The target is a bacterial toxin of the RelE/ParE family, part of a type II toxin-antitoxin system. Its binding site combines a helical surface rich in arginine and lysine with a largely nonpolar loop, a nearby strand and the N-terminus. The binder is a nanobody.

Target sequence: MPDQRKRLPAVFFRAATGREPVREWLRELEKEDRRVIGVDIKTVEFGWPVGMPVCKSVGKGIWEVRSNLARNRIARVLFCIYDGYMVLLHGLIKKSGKLPKVDLDLARERKSQVEEG

Starting nanobody sequence: QVQLVESGGGMVQPGGSLRLSCAASGFTFSFAATSWVRRAPGKGPEWVSTISHDGAMTSYADSVKGRFTISRDNAKNTLYLQMNSLKPEDTALYYCTALPVYFEDDELVAREYWGQGTQVTVSS

Predicted complex (target, then binder):
Amino acid sequence: MPDQRKRLPAVFFRAATGREPVREWLRELEKEDRRVIGVDIKTVEFGWPVGMPVCKSVGKGIWEVRSNLARNRIARVLFCIYDGYMVLLHGLIKKSGKLPKVDLDLARERKSQVEEG
Amino acid sequence: QVQLVESGGGMVQPGGSLRLSCAASGFTFSFAATSWVRRAPGKGPEWVSTISHDGAMTSYADSVKGRFTISRDNAKNTLYLQMNSLKPEDTALYYCTALPVYFEDDELVAREYWGQGTQVTVSS
Repeated sequence: MPDQRKRLPAVFFRAATGREPVREWLRELEKEDRRVIGVDIKTVEFGWPVGMPVCKSVGKGIWEVRSNLARNRIARVLFCIYDGYMVLLHGLIKKSGKLPKVDLDLARERKSQVEEG
Repeated sequence: QVQLVESGGGMVQPGGSLRLSCAASGFTFSFAATSWVRRAPGKGPEWVSTISHDGAMTSYADSVKGRFTISRDNAKNTLYLQMNSLKPEDTALYYCTALPVYFEDDELVAREYWGQGTQVTVSS
């Protein structure tokens, strides 16, 4: 069997306060929602850049993992790639529609913090 | 015990079709992304296609786009690969893979599992 190694290991963005917003967000989700999102994040970790049906670029070095949840909801986990890691910046759940500007702006701000720290 | 058992391989002439199946057991199939990977003689593994855990999203290697279709039936715990317009370069051992994800001790844990493979041979 081929060697089982992550191609893009995921880490949580850590704010200056020590908080990890995506970890906290995941912990607060319903168990089933968290499991679905976890499957899709792991798919990216092990398949990057090949074999990633659940992932797309949303511009300016930010990527999105998209998960289809129950009751027609969509989870979006925004991440950047830094130093060989998938850095999880921000997570949100919405019923269909475009990624809101406020969420994208937050992810961009956190990406800048990752790149400066 | 996790098992992935491929079937449906065989010999076909160029331009022919085959449908591969992969029967899964020993884990919650609907919480795993699943893939087909092939290994041609003397070569390393080549990713062919992946389908998300719910079947909603698919991706294909450029070499098979338009000819192969991945699908899954979560009620039957089965992954499929419909292969049309087969070419000699598609000759390979085809593996089913799965990446189930579980919570253990409040952490997400994943391990990639592989089947034993089913042989596809395309020749005149």

All structures and binding effects here are computed predictions, not experimental findings. Residues are numbered sequentially along each chain, not by an antibody scheme. Every edit is in the binder, and each variant is compared with its parent, the best design up to that point. CDR1, CDR2 and CDR3 are the nanobody's variable loops.

## Variant 1: position 112

Does the p.Glu112Leu variant lose affinity for the target? No, predicted affinity is about the same. Glu112, in CDR3, only grazes the target's Gln4, whereas leucine makes a backbone hydrogen bond to it. The new bond brings no clear benefit, and the starting design remains the parent.

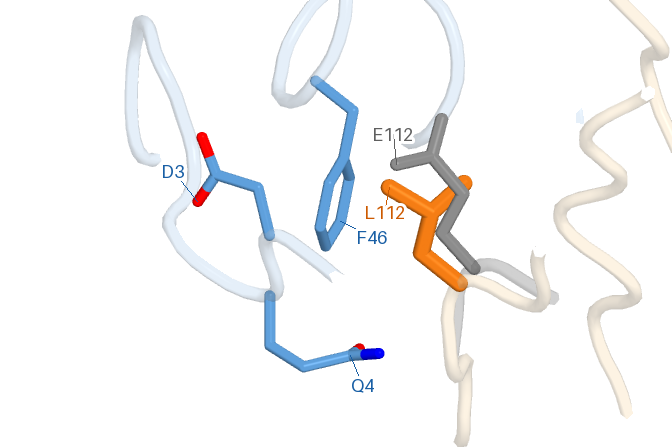
Close-up of p.Glu112Leu, with the old side chain in gray, the new one in orange and the target's Asp3, Gln4 and Phe46 in blue. In every panel, a dashed line is a polar contact in that particular model; the text counts only contacts that most of the models share.

## Variant 2: position 31

Is the p.Phe31Asn variant worse at binding the target than the parent? Yes, it is predicted to be worse. Phe31, in CDR1, lies against the target's Arg35, and with asparagine the binder cannot be placed reliably. A small polar amide may be a poor substitute for a broad ring resting on arginine. Phe31 stays.

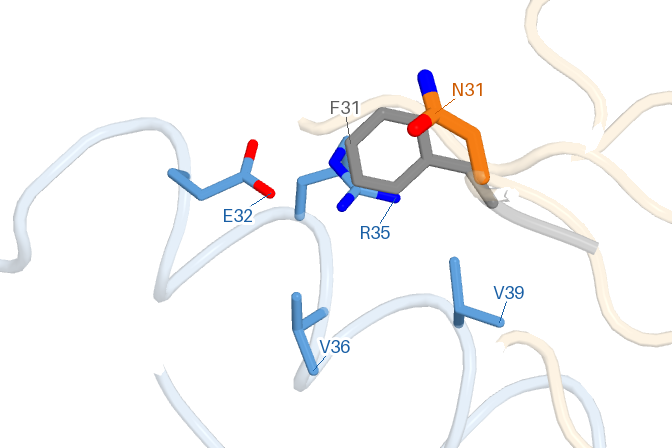
The p.Phe31Asn edit beside target residues Glu32, Arg35, Val36 and Val39.

## Variant 3: position 57

Does p.Met57Arg cost us anything in binding to the target? No, predicted binding improves. Met57, in CDR2, rests on the target's Pro53 and Val54. Arginine keeps both contacts and adds a salt bridge to target Asp40 and a hydrogen bond to the backbone of target Arg66. Its long stem appears to do methionine's job while its charged tip reaches polar partners. This variant becomes the parent.

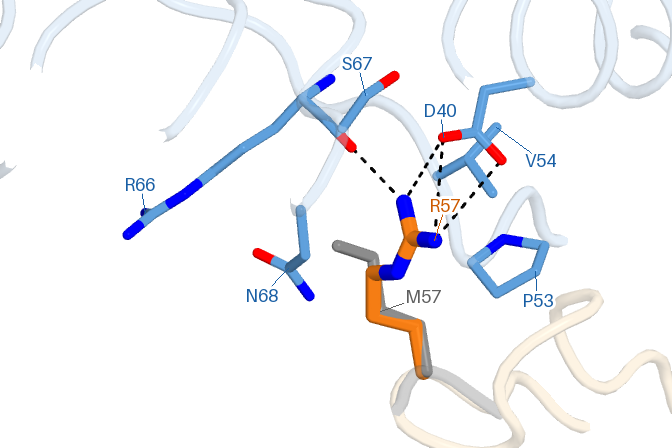
The p.Met57Arg edit among target residues Asp40, Pro53, Val54 and Arg66.

## Variant 4: positions 31, 57 and 112

Does the variant with p.Phe31Asn, p.Arg57Leu and p.Glu112Leu lose affinity for the target? Yes, the predicted loss is large. In the parent, Phe31 meets target Arg35, Arg57 pairs with target Asp40, and Glu112 has a backbone hydrogen bond to target Gln4. The variant yields no dependable complex. Losing both the ring and the salt bridge is a plausible cause, but the edits' effects cannot be separated here, and none is kept.

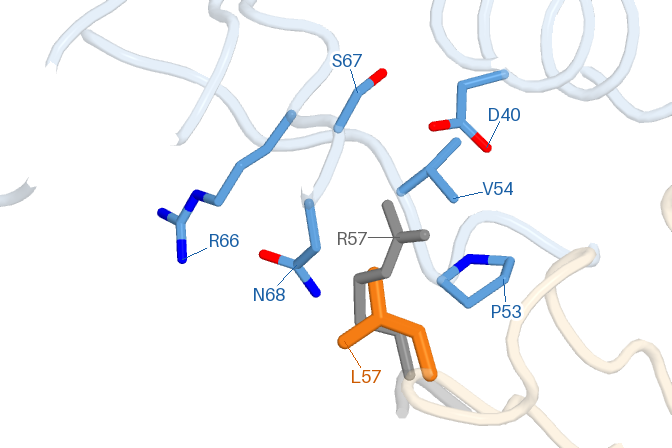
The p.Arg57Leu edit with the target's Asp40, Pro53, Val54 and Arg66.

## Variant 5: position 31

Is the p.Phe31Glu variant worse at binding than the parent? Yes, its computed binding is weaker. Glutamate lies against the target's Arg35, as phenylalanine does, and even forms a salt bridge with it. That pairing probably fails to repay the loss of the ring and the cost of drawing a charged group out of water. The parent is unchanged.

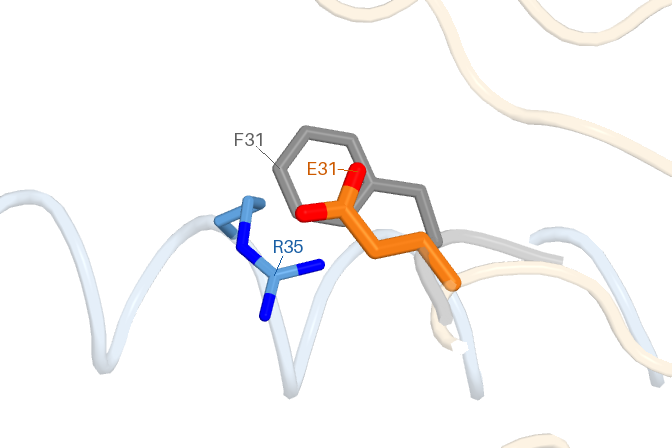
The p.Phe31Glu edit next to the target's Arg35.

## Variant 6: position 112

Does p.Glu112Leu cost any binding now that the parent carries Arg57? No, it gains predicted binding. Glutamate and leucine both make a backbone hydrogen bond to the target's Gln4, so the contacts do not explain the gain. The same edit is neutral in the starting design, which suggests that its value depends on the rest of the binder. Leu112 joins Arg57 in the new parent.

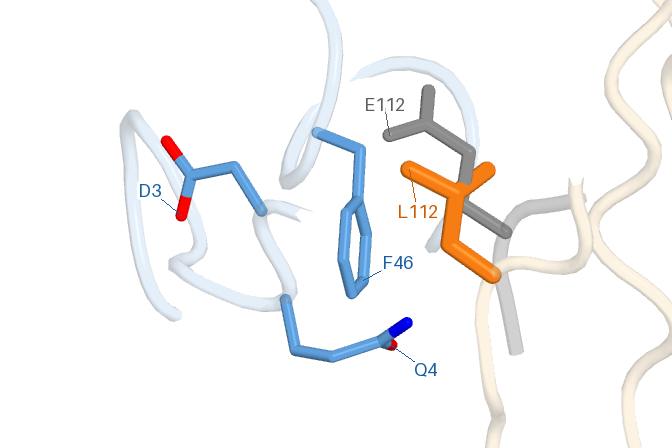
The p.Glu112Leu edit near target residues Asp3, Gln4 and Phe46.

## Variant 7: position 57

Does the p.Arg57Leu variant lose affinity for the target? Yes, predicted affinity falls steeply. Leucine cannot reproduce arginine's bonds to the target's Asp40 and Arg66 backbone, and no trustworthy pose emerges. Methionine also lacks those bonds yet sits on target Pro53 and Val54, so leucine's shorter, branched shape may be a further handicap. Arg57 is retained.

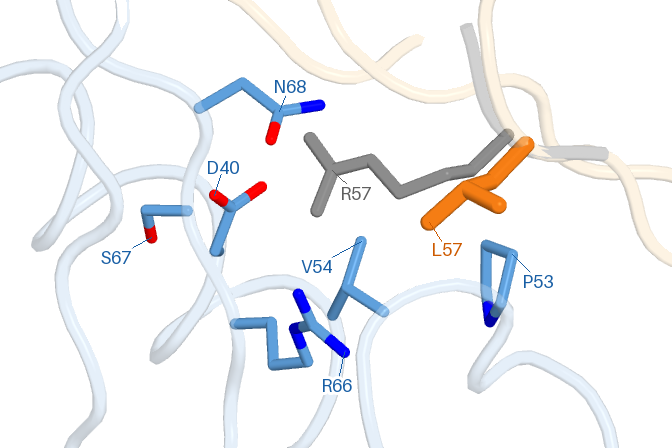
The p.Arg57Leu edit beside target residues Asp40, Pro53, Val54 and Arg66.

## Variant 8: position 31

Is the p.Phe31Asp variant a worse binder than the parent? Yes, it is modelled as worse. Aspartate keeps the contact with the target's Arg35 and adds a salt bridge, while elsewhere the binder's Leu108 settles against target Gly38. As with glutamate, complementary charge seems to be worth less here than an aromatic surface. The edit is dropped.

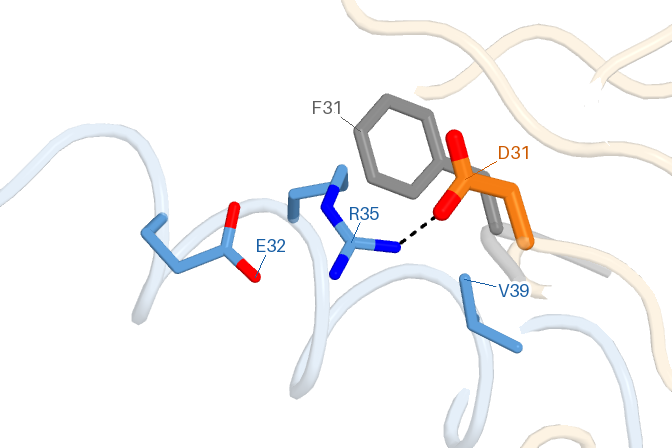
The p.Phe31Asp edit with the target's Glu32, Arg35 and Val39.

## Variant 9: position 111

Does p.Arg111Ser cost us anything in binding? Yes, binding is predicted to weaken. Arg111, in CDR3, leans on Gln4 near the target's N-terminus, but serine hardly reaches it. The side chain is probably too short to maintain that packing, and the parent keeps Arg111.

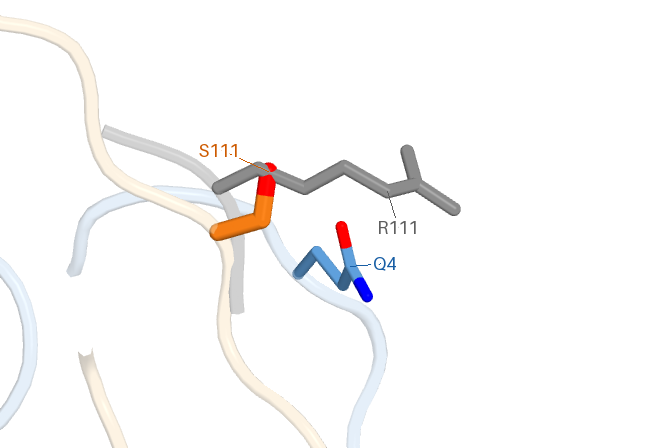
The p.Arg111Ser edit next to the target's Gln4.

## Variant 10: position 99

Does the p.Leu99Phe variant lose affinity for the target? Yes, a large loss is predicted. Leu99, in CDR3, nestles against the target's Lys42 and Phe46, and with phenylalanine the binder's placement becomes uncertain. Both side chains are hydrophobic, so the likely problem is fitting a larger, rigid ring into leucine's space. Leu99 stays.

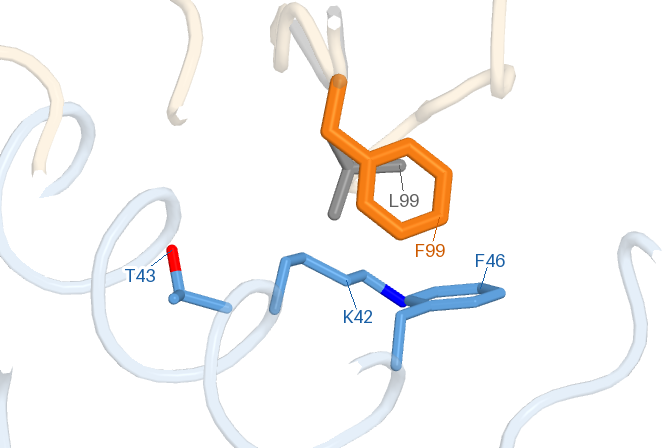
The p.Leu99Phe edit beside target residues Lys42, Thr43 and Phe46.

## Variant 11: position 31

Is the p.Phe31Glu variant worse at binding than a parent that now includes Leu112? Yes, it is predicted to be far worse. Glutamate again preserves the packing against target Arg35 and adds a salt bridge, apparently without making up for the ring. The contacts do not show why the penalty is larger this time. The parent stands.

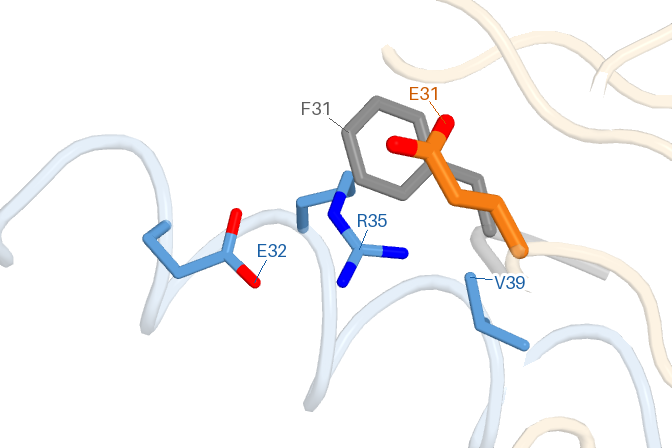
The p.Phe31Glu edit near the target's Glu32, Arg35 and Val39.

## Variant 12: positions 31, 57 and 109

Do p.Phe31Asp, p.Arg57Leu and p.Val109Pro together cost any binding? Yes, computed binding drops sharply. The ring on target Arg35 and the charge paired with target Asp40 are both removed, and no reliable complex results. Val109, in CDR3, has no lasting contact with the target, though proline could alter the loop's shape. The first two edits are each harmful alone, so proline's contribution is unknown. All three are discarded.

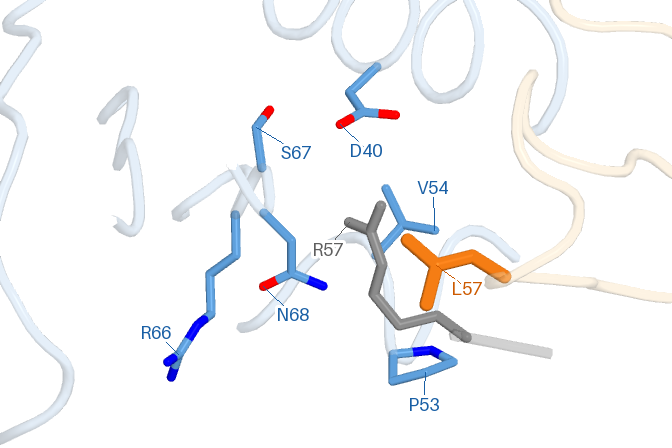
The p.Arg57Leu edit among the target's Asp40, Pro53, Val54 and Arg66.

## Variant 13: positions 31, 102 and 111

Does the variant with p.Phe31Leu, p.Tyr102Met and p.Arg111Leu lose affinity? Yes, its expected affinity is much lower. In the parent, Phe31 rests on target Arg35, Tyr102 of CDR3 brushes the same residue, and Arg111 meets target Gln4. The variant's pose is too uncertain to reveal new contacts. Hydrophobic replacements apparently do not suffice as a set, though no single edit can be blamed. None is carried forward.

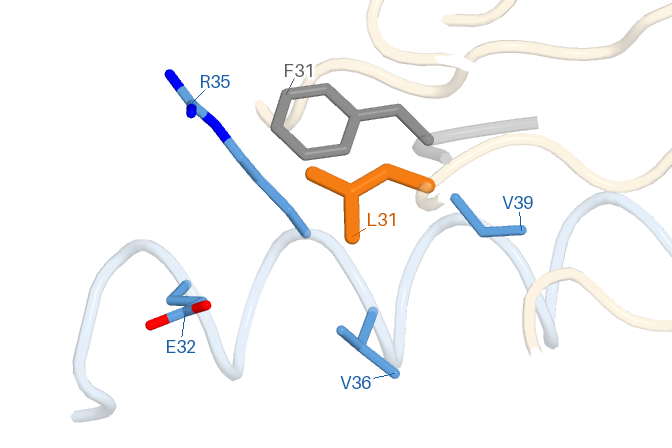
The p.Phe31Leu edit with target residues Glu32, Arg35, Val36 and Val39.

## Variant 14: positions 99, 103 and 111

Is the variant with p.Leu99Trp, p.Phe103Gln and p.Arg111Asn worse at binding than the parent? Yes, by a wide predicted margin. These CDR3 edits affect Leu99 on target Lys42 and Phe46, Phe103 on target Arg34, and Arg111 on target Gln4, and they leave no convincing bound arrangement. Crowding at 99 and shorter reach at 111 would fit earlier results, but each edit's share is unresolved. The parent is kept.

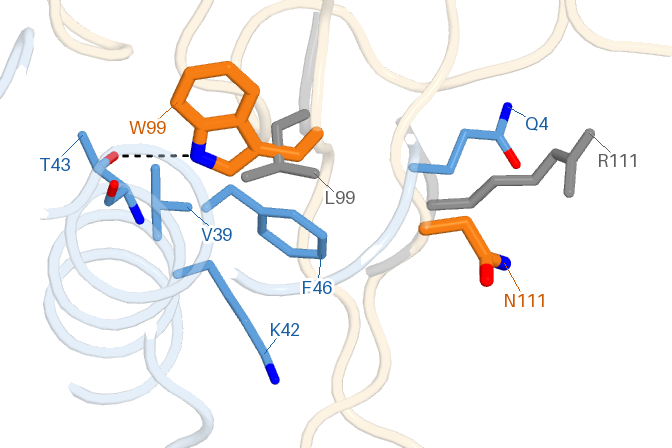
The p.Leu99Trp and p.Arg111Asn edits with the target's Gln4, Val39, Lys42, Thr43 and Phe46.

## Variant 15: position 31

Does p.Phe31Asn cost any binding in a parent with Arg57 and Leu112? Yes, predicted binding declines. This time asparagine has a defined position, lying against the target's Arg35 and hydrogen bonding to it. Once more, a polar interaction seems unable to match what the phenylalanine ring provides, and Phe31 remains.

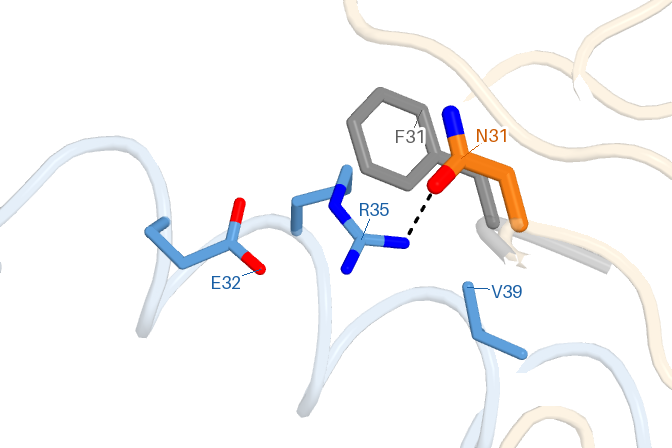
The p.Phe31Asn edit beside the target's Glu32, Arg35 and Val39.

## Variant 16: position 111

Does the p.Arg111His variant lose affinity for the target? Yes, modelled affinity is reduced. Arginine's packing against target Gln4 disappears, and histidine finds no consistent partner on the target. Together with the serine result, this suggests that the position benefits from arginine's length, its positive charge or both. The edit is not kept.

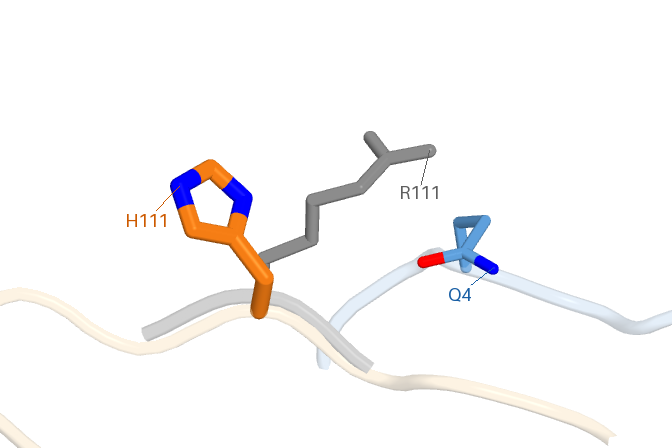
The p.Arg111His edit with the target's Gln4.

## Variant 17: positions 102, 108 and 112

Is the variant with p.Tyr102Trp, p.Leu108Val and p.Leu112Glu worse at binding than the parent? No, it is predicted to be better. All three edits lie in CDR3. Val108 sits against the target's Gly38 and Lys42, which leucine only skims. Trp102 gives up tyrosine's faint contact with target Arg35, and the restored Glu112 merely grazes target Gln4, without the backbone hydrogen bond.

A compact valine may fit well where glycine leaves room on the target's helix, but no variant isolates that edit, so the gain belongs to the combination. All three edits pass into the new parent.

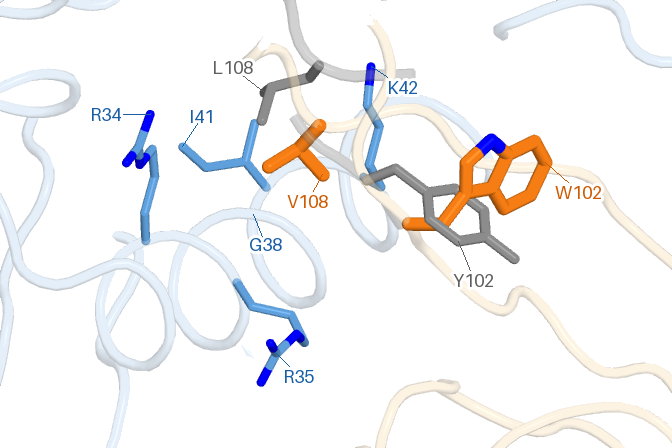
The p.Leu108Val and p.Tyr102Trp edits with target residues Arg34, Arg35, Gly38, Ile41 and Lys42.

## Variant 18: position 100

Does p.Pro100Ala cost us anything in binding to the target? Yes, the predicted cost is large. Pro100 makes no persistent contact with the target, yet alanine leaves the binder without a credible pose, so direct contacts do not explain the loss. Proline restricts the backbone and may hold CDR3 in a shape that presents its neighbours, Leu99 and Val101, to the target. Pro100 stays.

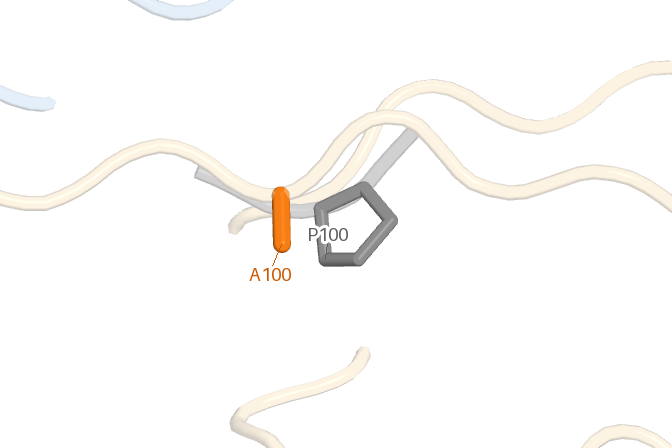
The p.Pro100Ala edit, with no target residue close enough to be drawn.

## The resulting design

The best design is variant 17, which is predicted to bind far better than the starting nanobody and has a confidently modelled interface. It carries p.Met57Arg, p.Tyr102Trp and p.Leu108Val, with position 112 back at its original glutamate.

Final nanobody sequence: QVQLVESGGGMVQPGGSLRLSCAASGFTFSFAATSWVRRAPGKGPEWVSTISHDGARTSYADSVKGRFTISRDNAKNTLYLQMNSLKPEDTALYYCTALPVWFEDDEVVAREYWGQGTQVTVSS

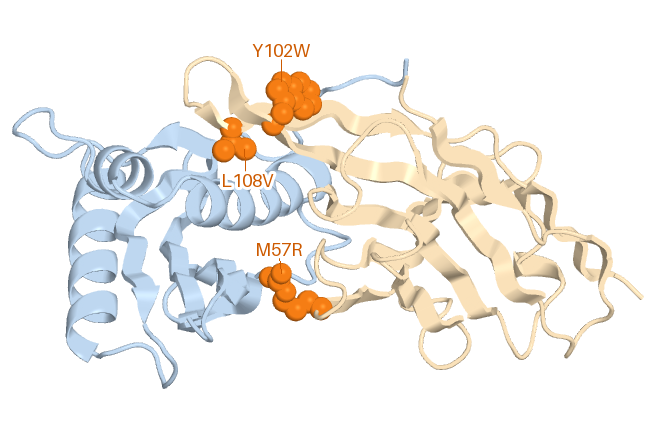
The whole final complex, with the target in pale blue, the binder in pale orange and the side chains that differ from the start as orange spheres.

## What does this target want from a binder?

The predictions favor close packing along the target's helical surface and nonpolar loop, together with a long, positively charged side chain at binder position 57. Arginine there covers target Pro53 and Val54 while reaching Asp40 and the Arg66 backbone.

On the helical surface, they favor an aromatic Phe31 against target Arg35 and a moderately sized, aliphatic Leu99 against target Lys42 and Phe46. Compact Val108 on target Gly38 and Lys42 is favored in combination with Trp102 and Glu112. CDR3 also fares best with Pro100, probably for shape, and with the long Arg111, although its contact with target Gln4 is not prominent in the final complex.

Other contacts complete the modelled interface but are not tested individually. The binder's Ala33, His53, Val101, Phe103 and Ala110 line the helical surface, and its Glu107 forms a salt bridge with target Arg23. Its Trp47, Thr50 and Ser59 cover the nonpolar loop, and Trp114 meets target Pro2.

The predictions argue against acidic or small polar residues at binder position 31, leucine at 57, bulky rings at 99, alanine at 100 and shorter side chains at 111. Although the site is rich in positive charge, they favor a salt bridge that adds to existing packing, as at 57, over one bought by giving up an aromatic ring, as at 31.